# Editing a nanobody against inorganic diphosphatase

The target was inorganic diphosphatase, an enzyme that splits pyrophosphate into phosphate.

Target sequence: MSVLVEGVVEWTRGTLDRFVWRGDQVVPYRREAWPAPVNYGCLPGTLNPADQAEVDAVWLGEPLAVGQRVTAVPTGLLTLADGDHKVIFGDLEDHHGGDLLALLAWFPPERGAQLAGPEEAAAWLASLLNSG

Starting nanobody: QVQLVESGGGMVQPGGSLRLSCAASGFTAKILYDSWVRRAPGKGPEWVSDINYDTGDTWYADSVKGRFTISRDNAKNTLYLQMNSLKPEDTALYYCARLTEERGILTLHWGQGTQVTVSS

Modelled complex:
């Protein structure tokens, strides 16, 4: 059974100005040197023990507005060697030169990025709630 | 142990040509795509070209269309990038990359890169 998950957009695909969620709203954070290759943000109310912050989220596809709330079923899990995994939303089947390759390339090789499917995302999120 | 090793980089004048090679070894997982990616000084990665492993279908960034050609030699397990009509903006560290799939897990593998410098 797929579970709907709500996230908040902090950094719009293709932009330099990054915002951050402060528990009730997004606020300006910093201007990045590189545009985000994907829409990026977090899942409010979650805690990732790897970095003691909300779980990070990625939305593949068209640019989304900063502060936009998006509720969807996770489509994947980007795993990193340090445990700071990212929950992925959107179509994972676009392989050729698209968001998927840009997402995987976004991390330095030593972080060991891999992309798993929706069952892995659901299981990992459930493990955070149970440990909580 | 999987390995991707690039070669063929160097210095060349504008208008010149280079051919990059990437030797692959140790892969047992299903290969989805082979790619060339470049990183210019002070810039993020730019996807230059892809080739679908099964179909041979190719893709090129607009900035290189008509000038660069990706190809593979299956007998040598080697990926190539033929670069013609080189411009100063093509100066970058060029990486080959390979996207693999095993039991539903996608992994992007990288080489160490080869430097291409285009200057007068």
């Amino acid at each position: 059974m797929s579970v709907l998950v709500e996230g908040v957009v902090e950094w719009t695909r293709g932009t330099l100005d990054r915002f951050v969620w402060r528990g009730d709203q997004v606020v300006p954070y910093r201007r990045e040197a590189w545009p985000a290759p994907v829409n990026y943000g977090c899942l409010p109310g979650t805690l990732n023990p790897a970095d003691q912050a909300e779980v990070d989220a990625v939305w593949l596809g068209e640019p989304l507005a900063v502060g936009q709330r998006v509720t969807a079923v996770p489509t994947g899990l980007l795993t990193l060697a340090d445990g700071d995994h990212k929950v992925i939303f959107g179509d994972l089947e676009d392989h050729h030169g698209g968001d998927l390759l840009a997402l995987l390339a976004w991390f330095p090789p030593e972080r060991g990025a891999q992309l798993a499917g929706p069952e892995e995302a659901a299981a990992w999120l459930a493990s955070l709630l149970n440990s909580g | 142990q999987v390995q991707l090793v690039e070669s063929g980089g160097g210095m060349v004048q504008p208008g010149g040509s280079l051919r990059l090679s990437c030797a692959a070894s140790g892969f047992t997982a299903k290969i989805l795509y082979d790619s060339w990616v470049r990183r210019a000084p002070g810039k993020g990665p730019e996807w230059v070209s892809d080739i679908n492993y099964d179909t041979g279908d190719t893709w090129y960034a607009d900035s290189v269309k008509g000038r660069f050609t990706i190809s593979r030699d299956n007998a040598k397990n080697t990926l190539y990038l033929q670069m013609n009509s080189l411009k100063p903006e093509d100066t970058a560290l060029y990486y080959c990359a390979r996207l693999t799939e095993e039991r539903g897990i996608l992994t992007l593998h990288w080489g160490q890169g080869t430097q291409v410098t285009v200057s007068s």

All structures and binding effects here were predicted by computer, and none is an experimental result. Residues are numbered sequentially along each chain, rather than by an antibody scheme.

The starting design lay across a loop, a helix and a strand of the target. At the loop, binder Tyr33 in CDR1 rested against target His95 and His96, and binder Asp50 in CDR2 hydrogen-bonded to the backbone of target Gly97. Framework Trp47 and Trp110, with CDR3 Leu99 and Leu108, covered the target's helical Leu101, Leu104 and Ala105. CDR3 residues 105 to 107 ran along the target strand from Gln114 to Ala116.

Each round edited the template, meaning the best binder so far, which was initially this design. Edited positions always belong to the binder.

1. Tyr33Glu, Ile105Phe and Leu106Val came together. Tyr33 had touched both target histidines, Ile105 had met target Gln114 and Ala116, and Leu106 had lain against target Leu115, sharing a backbone hydrogen bond. The variant came out ahead in the prediction and became the template. Glu33 only grazed the histidines, Phe105 additionally reached target Glu120, and Val106 kept just the backbone bond, while binder Asp50 lost its hydrogen bond. The ring's reach or an acid near the histidines may have helped, but no edit could be credited alone.

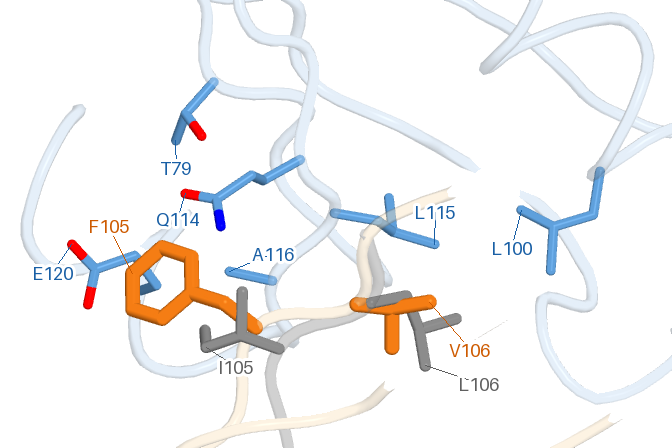
Ile105Phe and Leu106Val beside target Gln114, Leu115, Ala116 and Glu120, with old side chains gray, new ones orange and target residues blue. Only one of the repeated predictions is pictured each time, with dashes for its possible hydrogen bonds; the discussion ignores those that don't recur across predictions.

2. Asp50Glu lengthened an acid that now only brushed target His96. Predicted binding was essentially unchanged, and the template stayed. Glu50 pressed against that histidine and hydrogen-bonded to it, but binder Leu99 lost target Leu101, so gain and loss may have cancelled.

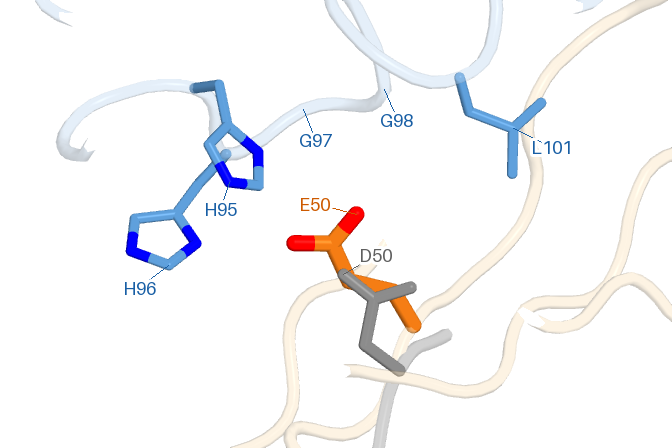
Asp50Glu near target His96, Gly97 and Leu101.

3. Glu33Tyr and Phe105His replaced the acid skimming the target histidines and the ring lying on target Gln114, Ala116 and Glu120. This was a far poorer predicted binder. It could not be placed reliably on the target, so no contacts explained the loss.

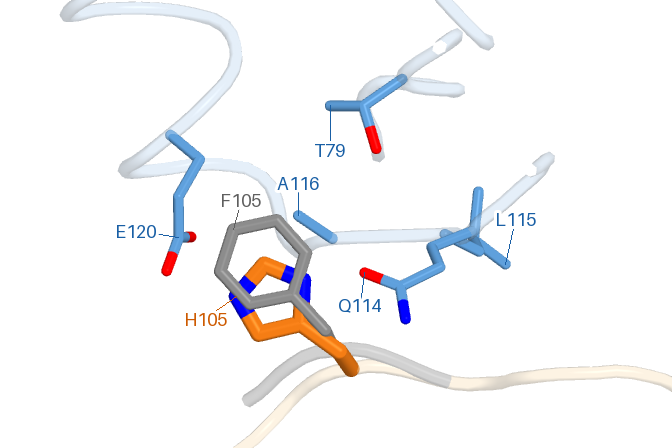
Phe105His near target Gln114, Ala116 and Glu120.

4. Asn52Asp changed a CDR2 residue that had no consistent target contact. The edit was predicted to strengthen binding and was carried forward. Asp52 lightly touched target His95, while binder Asp50 settled against target His96 and regained its bond to the Gly97 backbone. Histidines can donate hydrogen bonds and carry positive charge, so another acid plausibly suited this loop.

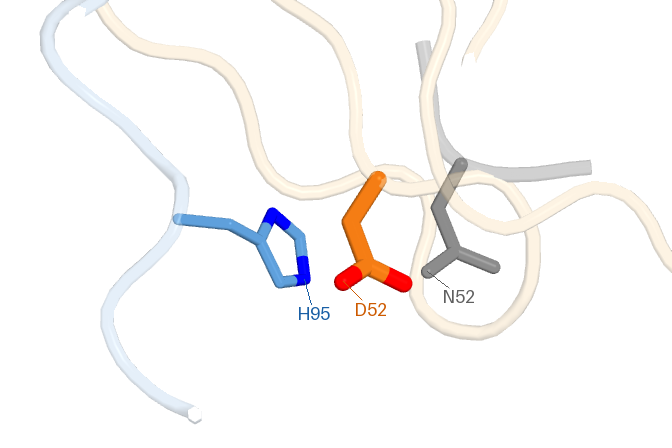
Asn52Asp beside target His95.

5. Trp59Lys, Leu99Trp and Val106Glu were combined. CDR2 Trp59 had leaned on target His96, Leu99 had grazed target Leu100 and Leu104, and Val106 had bonded to the strand's backbone. The design fell far behind in the prediction. Trp99 reached target Leu104 and Leu115 and Glu106 kept the bond, but Lys59 found no lasting partner and binder Glu33 lost its hydrogen bond to target His95. A loosened hold on the loop, or a charge beside the leucines, may have been responsible.

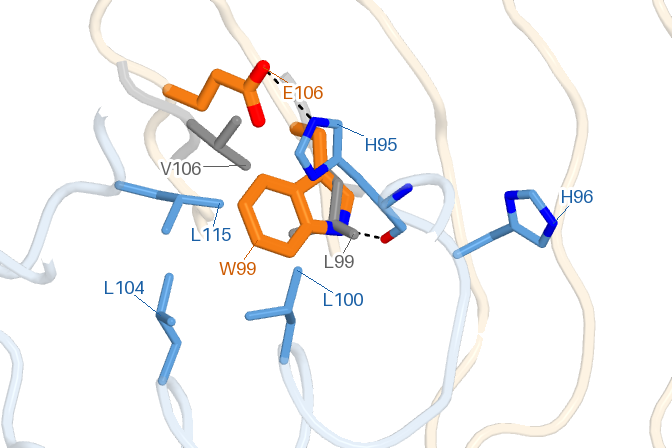
Leu99Trp and Val106Glu near target Leu100, Leu104 and Leu115.

6. Asp50Ser, Asp52Tyr and Phe105Met replaced the two acids facing target His95 to Gly97 and the ring on target Gln114 and Ala116. Together they were predicted to weaken binding greatly. Ser50 lost contact, although Tyr52 lay against target His95 and Met105 spanned target Gln114 to Ala116. The added packing apparently could not replace the acids or the ring.

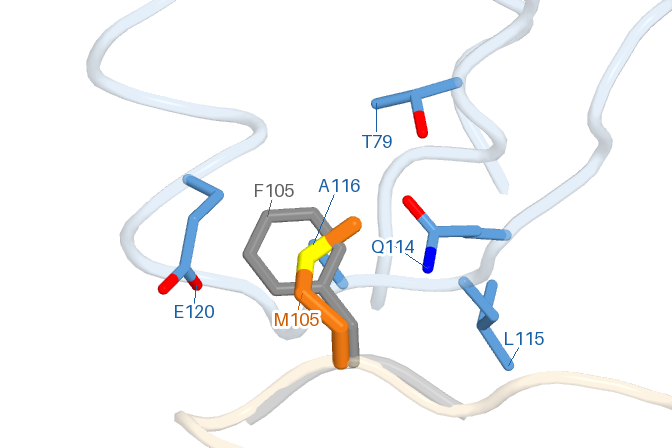
Phe105Met beside target Gln114, Leu115 and Ala116.

7. Glu33His, Trp59Thr and Val106Trp altered residues that had engaged target His95, His96 and Leu115, respectively. A much poorer predicted binder resulted. The nanobody shifted, with Trp106 touching target Leu92, Glu93, Leu100 and Leu115. His33 met target His96, but Thr59 lost contact, and binder Trp47 and Asp50 lost packing against the loop. Accommodating the tryptophan may have pulled the binder out of position.

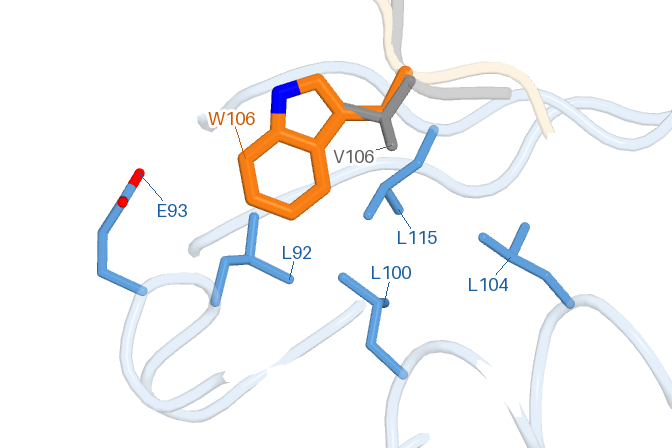
Val106Trp among target Leu92, Glu93, Leu100 and Leu115.

8. Trp59Phe and Leu108Asp changed the ring on target His96 and the leucine covering target Leu101, Leu104 and Ala105. The result was a better predicted binder and the new template. Phe59 kept the histidine contact, Asp108 touched only target Leu104, and binder Ala97 now reached target Leu101. Smaller side chains may have allowed closer seating, though the two edits' contributions were not separated.

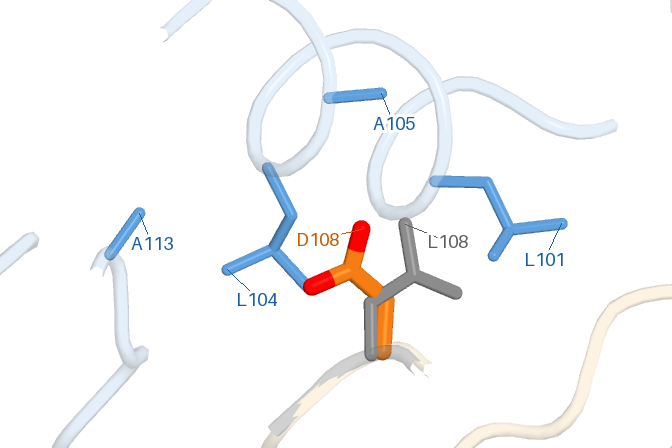
Leu108Asp beside target Leu101, Leu104 and Ala105.

9. Ala97Val enlarged the CDR3 residue resting on target Leu101. In the prediction it came out far behind. Val97 still touched that leucine, so the contacts did not explain the drop. There may have been too little room for a branched side chain.

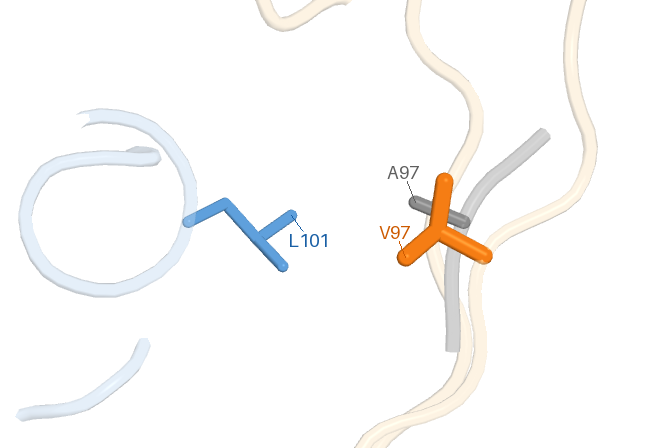
Ala97Val beside target Leu101.

10. Glu33Tyr, Phe59Trp and Phe105Ile restored three starting residues. In the template, Glu33 hydrogen-bonded to both target histidines, Phe59 touched target His96, and Phe105 met target Gln114 and Ala116. Predicted binding weakened sharply. Trp59 and Ile105 kept those partners, whereas Tyr33 moved to target Gly97. The lost histidine bonds were a likely cause, although all three edits could have contributed.

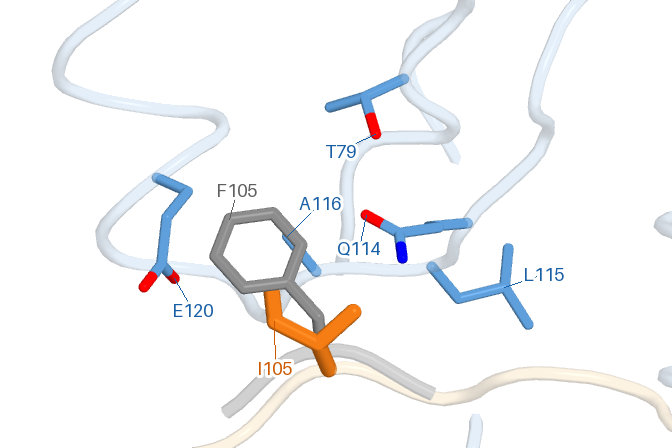
Phe105Ile near target Gln114, Ala116 and Glu120.

11. Glu33Arg and Phe59Leu changed two partners of the target histidines, while Gly104Ala added a methyl group to a CDR3 residue skimming target Leu115 to Gly117. The variant was a far poorer predicted binder. No dependable placement emerged, but reversing the charge beside the histidines was a plausible liability.

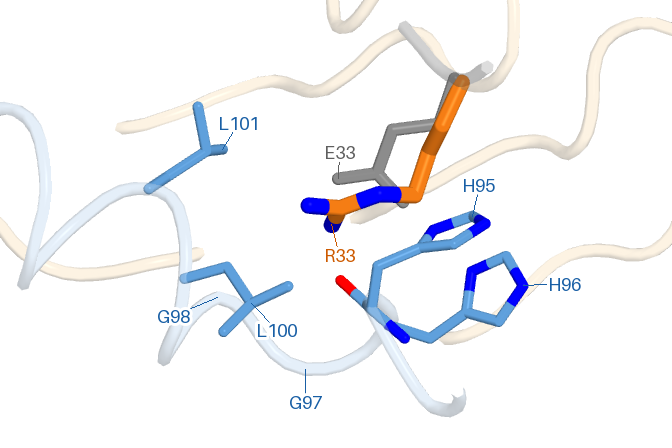
Glu33Arg, laid onto the template's pose, near target His95, His96 and Gly97.

12. Asp52Thr, Ala97Ile and Leu99Ile replaced an acid against target His96 and two residues touching target Leu101. The prediction put this design far behind. Its position on the target was uncertain, leaving crowding at binder position 97 and the lost acid as guesses consistent with earlier rounds.

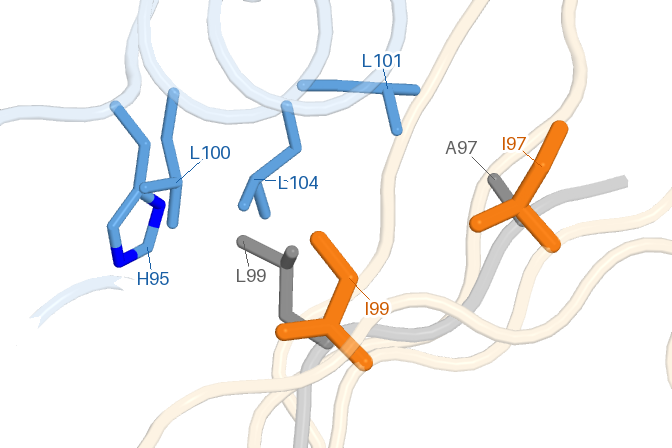
Leu99Ile and Ala97Ile near target Leu100, Leu101 and Leu104.

13. Asp108Trp put a large aromatic group where the acid had touched target Leu104. It was predicted to weaken binding severely. The complex could not be modelled with confidence, perhaps because the ring was too bulky to fit beside the helix.

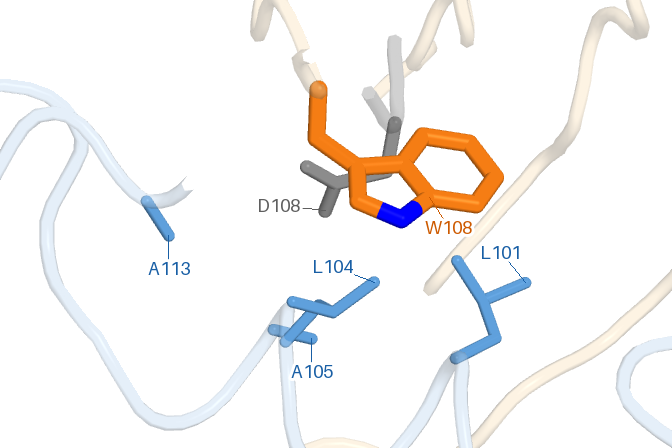
Asp108Trp near target Leu101, Leu104 and Ala105.

14. Asp108Met gave the same neighbor of target Leu104 a flexible, nonpolar side chain. This too came out far behind in the prediction. Met108 touched target Leu101 and Leu104, and binder Trp47 also reached Leu101, but binder Ala97, Leu99 and Trp110 all lost it. Methionine seemed to gain its contact at their expense.

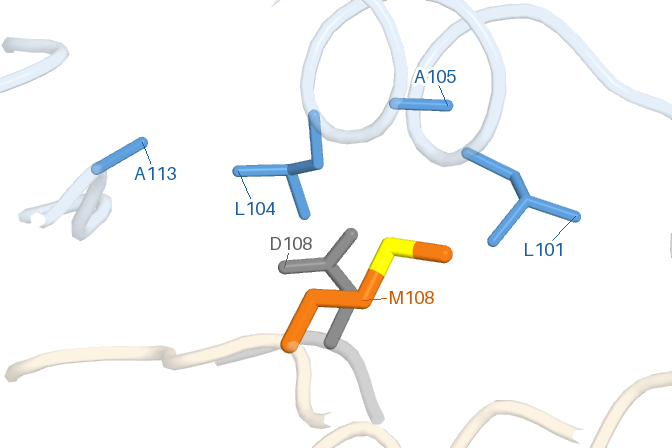
Asp108Met near target Leu101, Leu104 and Ala105.

15. Ala97Ile, Thr107Gln and Asp108Val altered, respectively, a contact with target Leu101, a hydrogen bond to target Gln114 and a contact with target Leu104. The design was a much poorer predicted binder. Ile97 and Val108 kept their partners, but the nanobody shifted, Gln107 only brushed target Gln114, and binder Val106 lost its backbone bond. Extra bulk at the helix may have levered CDR3 off the strand.

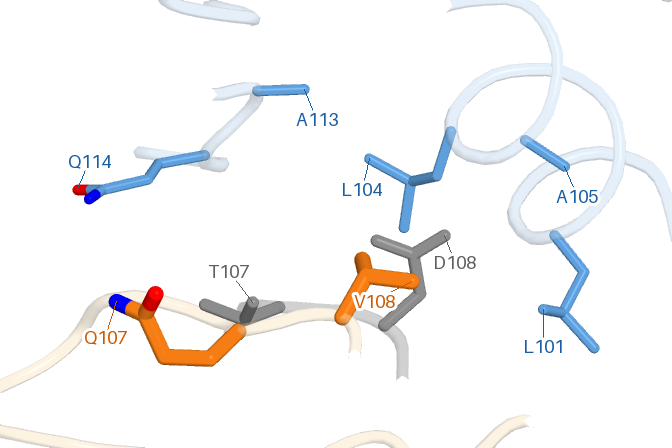
Asp108Val and Thr107Gln near target Leu104 and Gln114.

16. Glu33Leu, Phe105Thr and Thr107Leu replaced the acid bonded to the target histidines, the ring on the strand and the hydroxyl bonded to target Gln114. Binding was predicted to be far weaker. No trustworthy pose showed why, although leucine side chains could not have supplied the former hydrogen bonds.

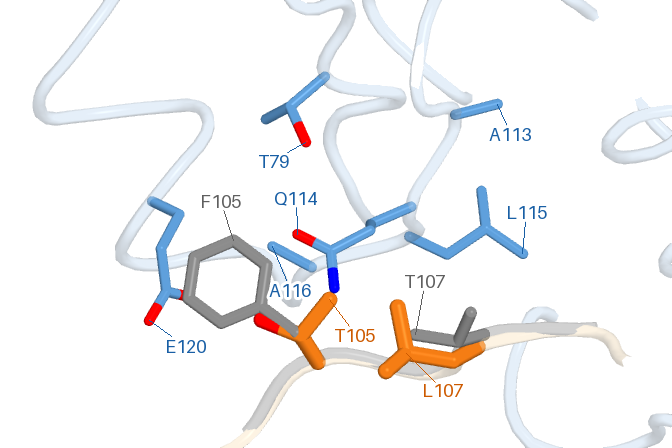
Phe105Thr and Thr107Leu, laid onto the template's pose, near target Gln114 and Ala116.

17. Glu33Ser shortened and neutralized the residue bonded to target His95 and His96. It came out behind in the prediction. Ser33 merely grazed target Gly97, while binder Trp47 and Asp50 rearranged their loop contacts. This single edit suggested that glutamate's reach, charge or both mattered.

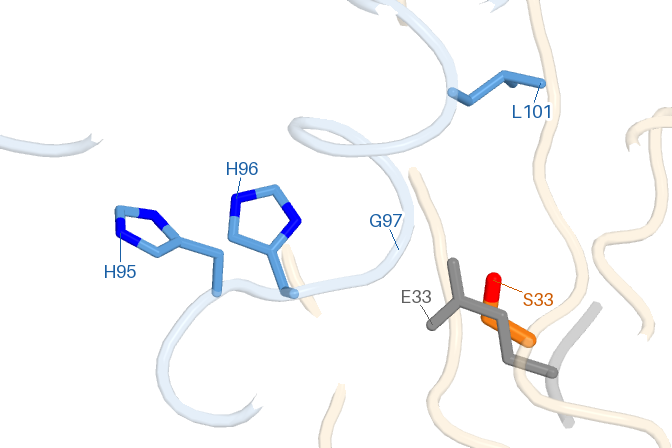
Glu33Ser near target His95, His96 and Gly97.

The best design was the template from round 8, a far better predicted binder than the start. It carried Tyr33Glu, Asn52Asp, Trp59Phe, Ile105Phe, Leu106Val and Leu108Asp, and its interface was modelled with confidence.

Final nanobody: QVQLVESGGGMVQPGGSLRLSCAASGFTAKILEDSWVRRAPGKGPEWVSDIDYDTGDTFYADSVKGRFTISRDNAKNTLYLQMNSLKPEDTALYYCARLTEERGFVTDHWGQGTQVTVSS

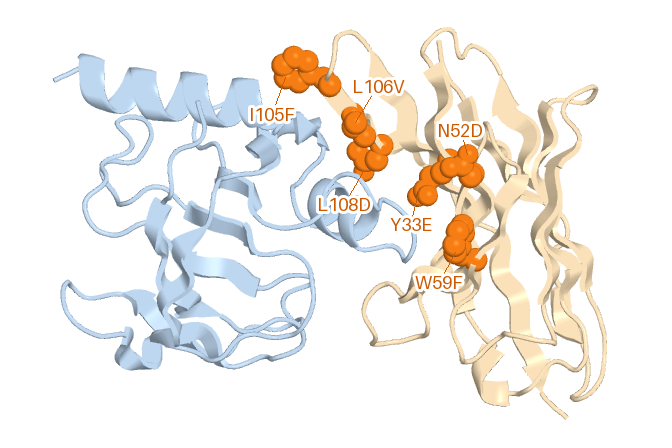
The final complex, with the target pale blue, the binder pale orange and side chains that differ from the start as orange spheres.

At the target's histidine loop, the predictions favored acids: binder Glu33 bonded to both histidines, Asp50 bonded to target His96 and Gly97, and Asp52 lay alongside. Glutamate at position 50 did about as well when tried. Binder Phe59 and Trp47 added aromatic packing.

At the helix, they favored a small binder Ala97 sharing target Leu101 with binder Leu99 and Trp110, and a compact binder Asp108 against target Leu104. Along the strand, the favored arrangement combined the binder's Phe105 ring, Val106 backbone bond and Thr107 hydrogen bond, though none of these was edited alone.

The predictions argued against removing the loop-facing acids or enlarging binder positions 97 and 108. Even beside the target's leucines, extra hydrophobic contact did not help designs that gave up existing contacts to gain it.